# Minibinder design against PaaI

The target is the bacterial aromatic compound degradation protein PaaI.

Target sequence: MAVRNAPQVRERIIHWDDPQQLANAGHATSGRAFLDAILAGDIPHPPICELIGFAFEEIDDGRVVMTFNPHESQYNPIGMVHGGAISTVLDSVMGCAVHSMLPRGRGYTTLELKVNMLRAVRTQTGQLHATGKVLHLGRQTAMAEASLIDKAGKVYARATTTCLVVDTQSIEVRYG

Starting binder sequence: SSSSSFSSAEGMSRDEFNFVVQTLIRIARKMAGINLDLAIDMVREAFELADSYKGDTEPVRRELEELLEELLARR

All structures here, and all gains, losses and neutral effects, are computed estimates rather than measurements.

Round 1. For S5W, I27M and P59E together, predicted binding is essentially unchanged. In the binder's N-terminal loop, S5 only grazes target L137, whereas W5 lies against L102, P103, L137 and V165. In binder helix 1, M27 trades target E112 and T162 for L111. Position 59, in helix 3, stays off the interface. Gains and losses may cancel, and the starting design remains the parent sequence.

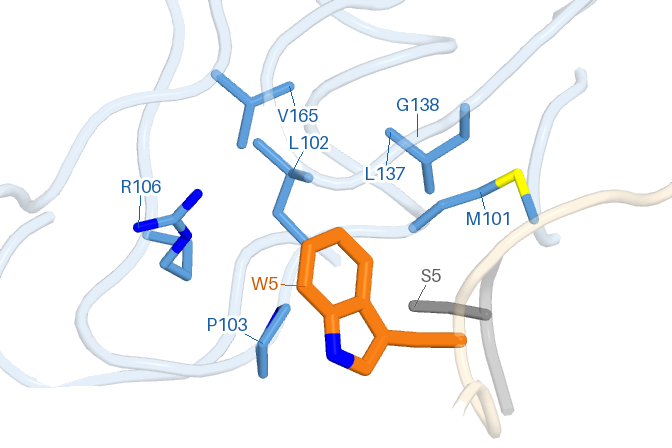
S5W near target L102, P103, L137 and V165, with the old side chain gray, the new one orange and target residues blue. The close-ups each come from a single predicted structure, whose polar contacts are dashed; the text goes by what most predictions agree on, which may be fewer bonds.

Round 2. Variant S7T is predicted to enhance affinity and becomes the parent sequence. Serine and threonine at this loop position make the same hydrogen bonds to the backbone of target L137, so the contacts do not explain the gain. Threonine's branched side chain may favor an extended conformation that suits backbone pairing.

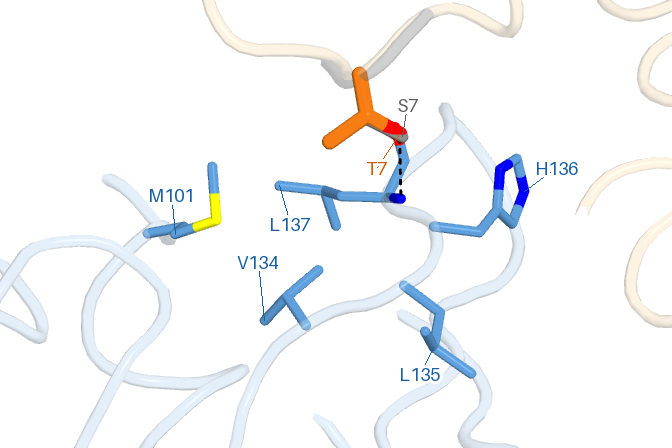
S7T beside target L135, H136 and L137.

Round 3. The model suggests that F6Q, M12Y and E45K leave affinity far lower than before, with no reliable binding mode to inspect. In the parent sequence, loop residue F6 covers target L137, G138 and R139, and M12 brushes L135. E45, in helix 2, hydrogen-bonds to target H136, T141 and the backbone of G138 and R139. Reversing its charge is a plausible cause, though not an isolated one.

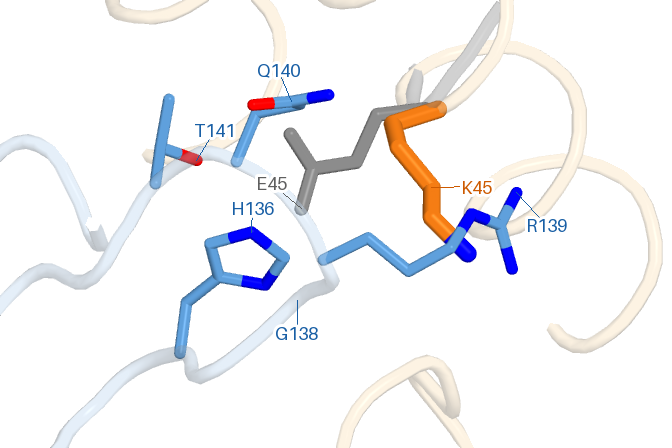
E45K, overlaid on the parent sequence's pose, near target H136, R139 and T141.

Round 4. With S3D, S5W and T23N, predicted affinity rises, and all three carry forward. W5 replaces glancing contacts with a broad fit against target L102, P103, R106, L137 and V165, a largely nonpolar patch suited to an indole ring. N23, in helix 1, stays against target M143 and adds a hydrogen bond to T162. Position 3 has no lasting contact in either form. No single substitution can take the credit.

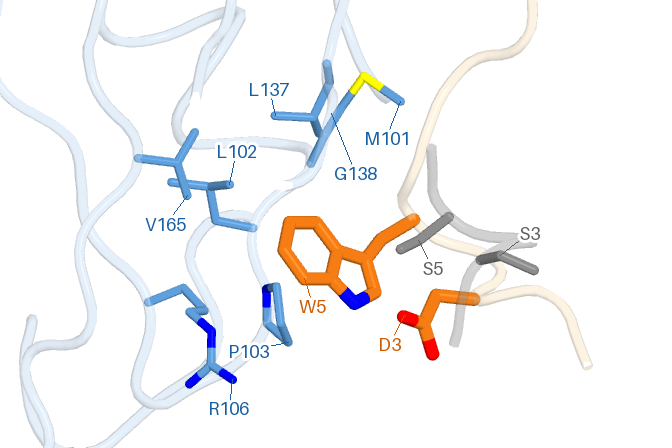
S5W and S3D, with target L102, P103, R106, L137 and V165.

Round 5. Trying L24Y, I27M and R62E gives a steep drop in modelled binding. Y24, in helix 1, keeps leucine's contacts with target T141 and M143 and adds a hydrogen bond to H136. M27 adds target L111, while position 62 in helix 3 remains off the interface. However, binder L38 and M42 lose their hold on target Q140 and T141, respectively, suggesting that helix 2 is disturbed.

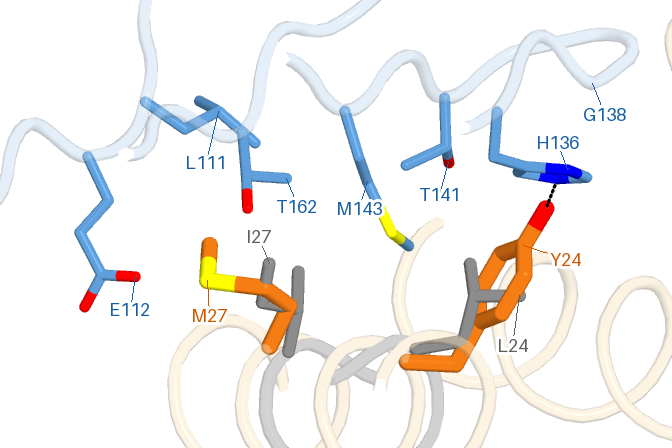
L24Y and I27M among target L111, E112, H136, T141 and M143.

Round 6. For L24Y, I27M and M31V, predicted binding is greatly weakened. Y24 again bonds to target H136, while binder E45 loses its own bond to that histidine. M27 exchanges target E112 for L111, which V31, further along helix 1, only skims. The tyrosine may be competing with E45.

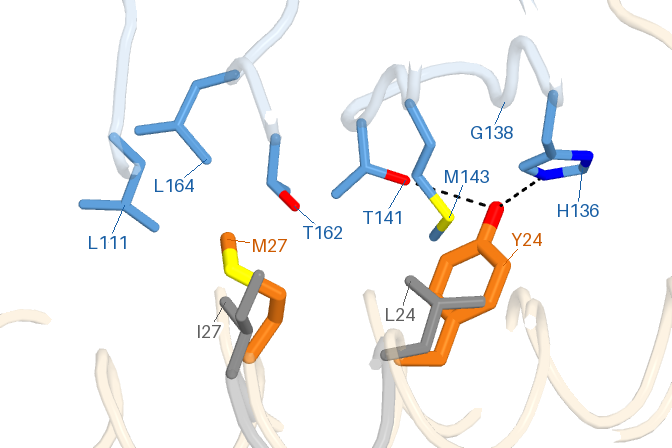
L24Y and I27M with target L111, H136, M143 and T162.

Round 7. Variant L24Y, alone, is predicted to lower affinity sharply, so it suffices for a loss like those of rounds 5 and 6. Y24 and binder T7 gain hydrogen bonds to target H136, but E45 loses its bond there, and binder D41 and M42 slip off target Q140 and T141. The site seems to fit leucine but not a long aromatic ring, whatever bonds that ring adds.

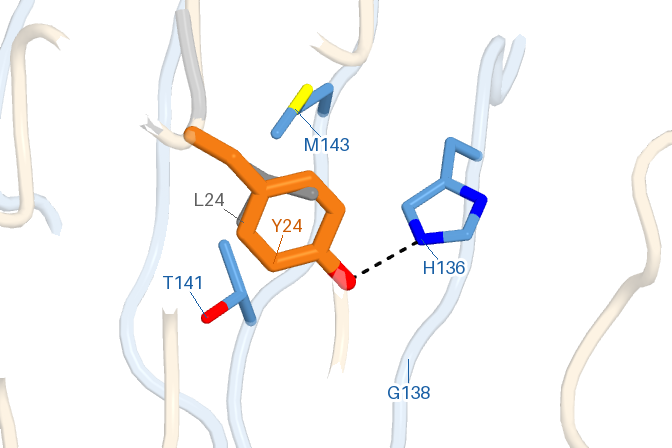
L24Y beside target H136, T141 and M143.

Round 8. The model suggests that L24Y, I27M and A50V leave affinity much lower than before. Y24 and M27 again reach target H136 and L111, respectively, and position 50 in helix 2 makes no lasting contact. The binder shifts on the target, and W5 loses R106 and V165, consistent with crowding at position 24.

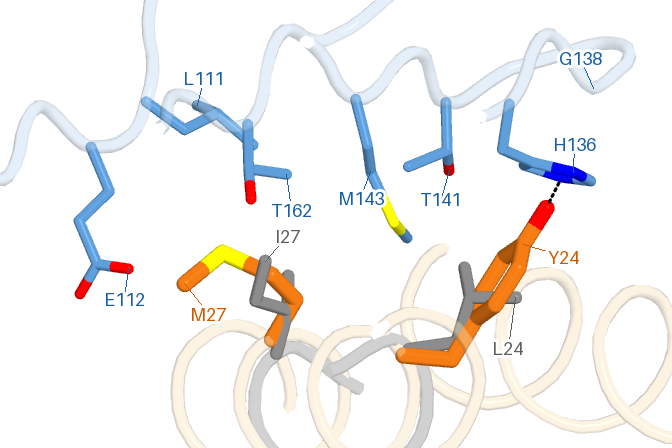
L24Y and I27M near target L111, E112, H136 and M143.

Round 9. With E48D, predicted affinity stays about where it was, and the parent sequence is kept. The shorter acid in helix 2 loses the salt bridge to target R139. That pairing apparently contributes little, as is common for charges exposed to water.

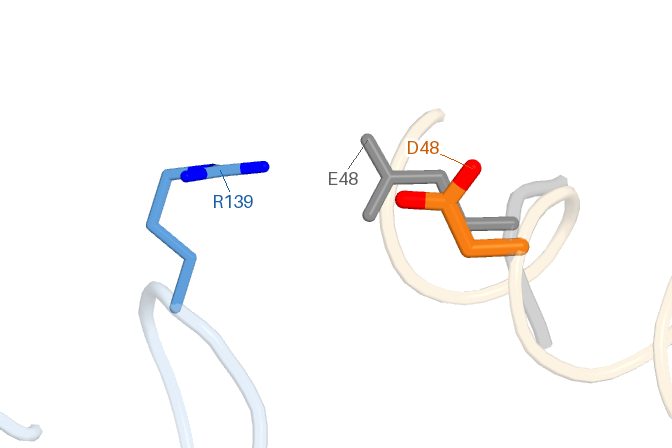
E48D and target R139.

Round 10. Trying L24Y, D41N and K54R makes modelled binding drop heavily. N41, in helix 2, touches target Q140 just as aspartate does, and loop position 54 stays off the target. Y24 bonds to target H136 while binder E45 loses H136 and M42 loses T141. This echoes round 7, so the tyrosine is the likely cause.

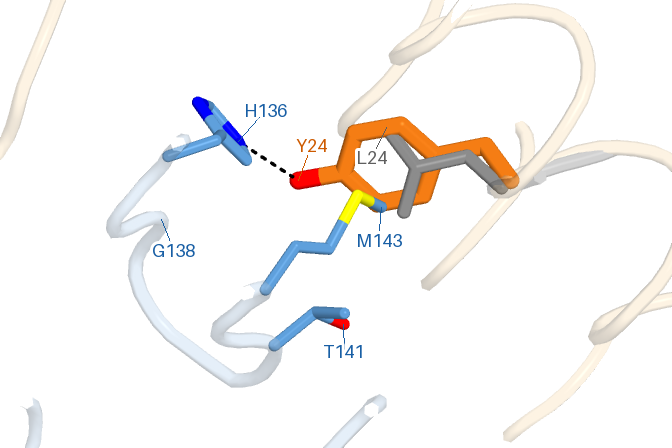
L24Y with target H136, G138, T141 and M143.

Round 11. For F6P, I27M and E48D, predicted binding is weakened. P6 keeps target G138 but gives up R139, and D48 also loses R139. M27 swaps target E112 for L111. Since E48D alone is neutral, suspicion falls on the rigid proline, the methionine, or the combined loss of contact with R139.

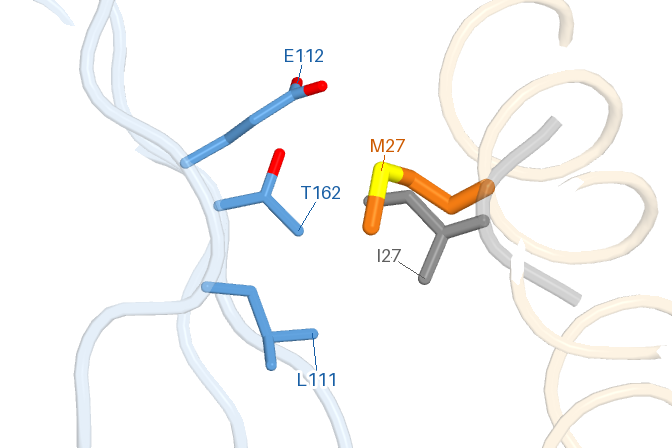
I27M near target L111, E112 and T162.

Round 12. Variant F6L, V20Y, E45R is predicted to lower affinity severely, and the model cannot place it reliably on the target. In the parent sequence, F6 rests on target G138 and R139, V20 in helix 1 meets H136 and M143, and E45 bonds to H136, T141 and the loop between them. As in round 3, a positive charge replaces that acid, although the bulk of Y20 could also be responsible.

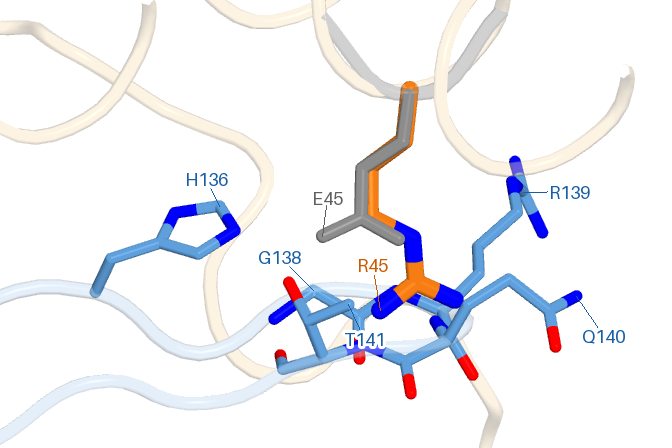
E45R, overlaid on the parent sequence's pose, near target H136, R139, Q140 and T141.

Round 13. The model suggests that E45D leaves affinity lower than before. Aspartate still bonds to the backbone of target R139 and Q140 but loses the hydrogen bonds to H136 and T141. Binder L24 also leaves target T141 and M143 for H136. The charge is the same, so glutamate's extra reach appears to matter.

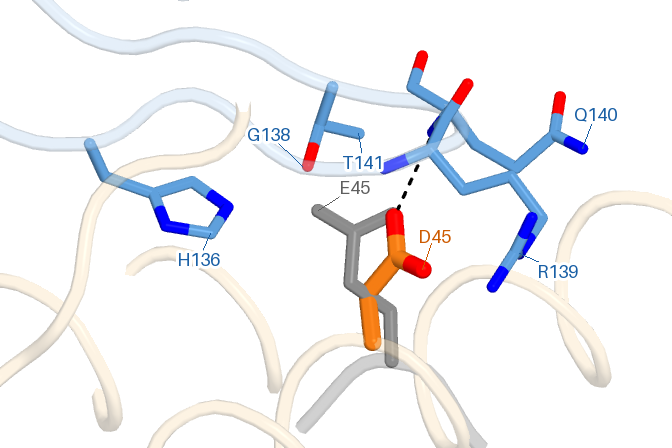
E45D beside target H136, R139, Q140 and T141.

Round 14. With W5S, T7S and L49F, predicted affinity falls. S5 gives up the tryptophan's patch and only brushes target M101 and L137. S7 retains the backbone bonds to L137 but trades contact with M101 for H136. F49, in helix 2, touches target H136 as leucine does. Undoing S7T probably contributes, given round 2, and losing W5 may add to the cost.

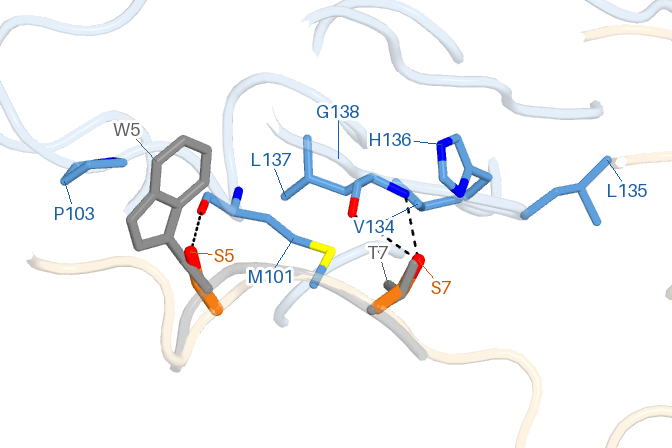
W5S and T7S with target M101, P103, H136 and L137.

Round 15. Trying E45Y produces a large drop in modelled binding. Tyrosine still bonds to target H136 but loses T141 and the loop backbone. Binder L38 and D41 also release target Q140, and M42 releases T141. A bulky, neutral ring apparently cannot stand in for a carboxylate that accepts hydrogen bonds from several directions.

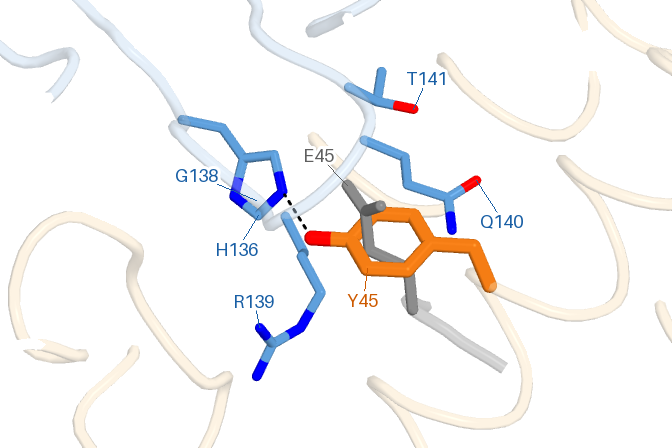
E45Y near target H136, R139, Q140 and T141.

Round 16. For F6L, N23T and L49A, predicted binding is improved, and this variant becomes the parent sequence. L6 keeps target G138 and R139. The restored T23 lies against target M143 and T162 without asparagine's hydrogen bond, and A49 gives up H136. Binder D3 now forms a salt bridge with target R139. That bridge, or reduced crowding near H136, may help, but the effects are not separated.

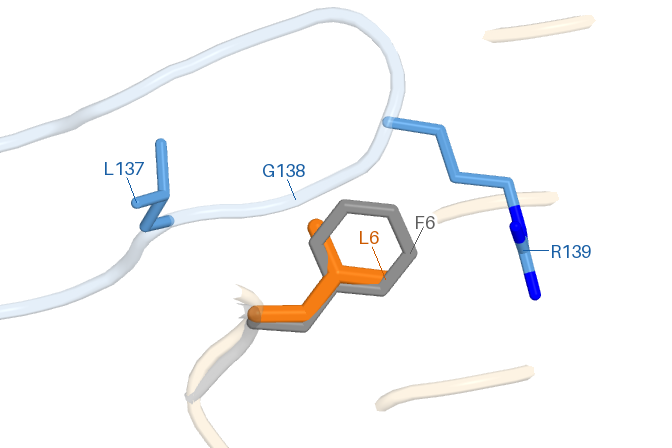
F6L beside target L137, G138 and R139.

Round 17. Variant D41E is predicted to preserve affinity, and the parent sequence is kept. Both acids rest against target Q140, so the extra length seems to offer nothing here.

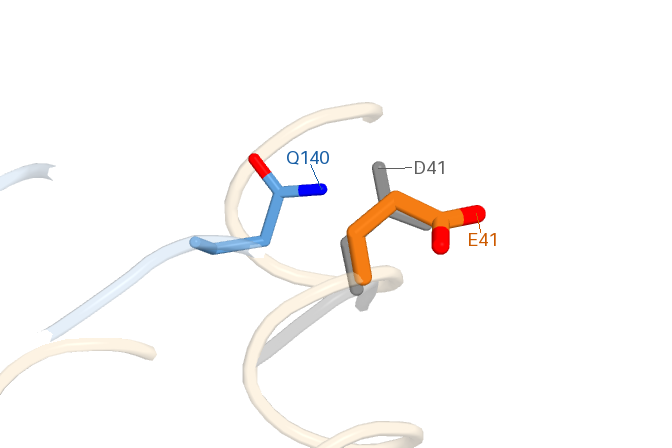
D41E and target Q140.

The best design comes from round 16 and carries S3D, S5W, F6L, S7T and L49A. It is predicted to bind far better than the starting design, with a confidently modelled interface.

Final binder sequence: SSDSWLTSAEGMSRDEFNFVVQTLIRIARKMAGINLDLAIDMVREAFEAADSYKGDTEPVRRELEELLEELLARR

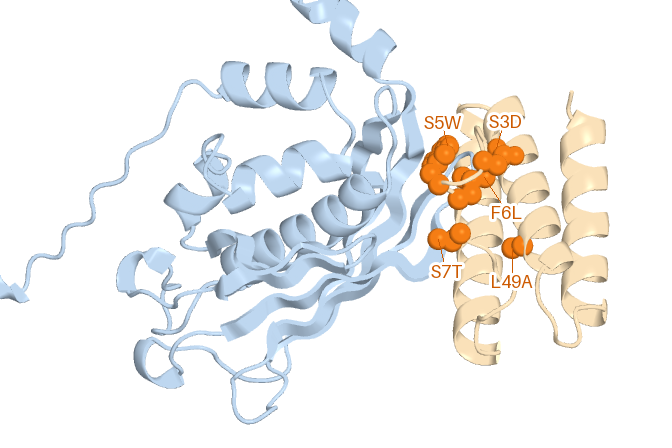
The final complex, with the target pale blue, the binder pale orange and side chains that differ from the start as orange spheres.

The predictions favor a binder built around the target's L135 to M143 segment. Binder position 45 needs glutamate, which reaches target H136, T141 and the intervening backbone. Aspartate fares worse and tyrosine far worse, and both variants with a positive charge there lose a reliable pose. Position 24 favors leucine against target T141 and M143, and tyrosine should be avoided despite its added hydrogen bond.

In the binder's N-terminal loop, the predictions favor threonine at position 7, paired with the backbone of target L137. The best design also has tryptophan at 5 on the patch formed by target L102, P103, L137 and V165, leucine at 6, and aspartate at 3 facing R139, although none of these is tested alone. In helix 1, F19, V20, T23 and I27 cover the target's strands with mostly nonpolar side chains, and R26 pairs with target E112. No variant with methionine at 27 improves on its parent sequence. Binder positions 41 and 48 tolerate either acid, and 49 can be as small as alanine.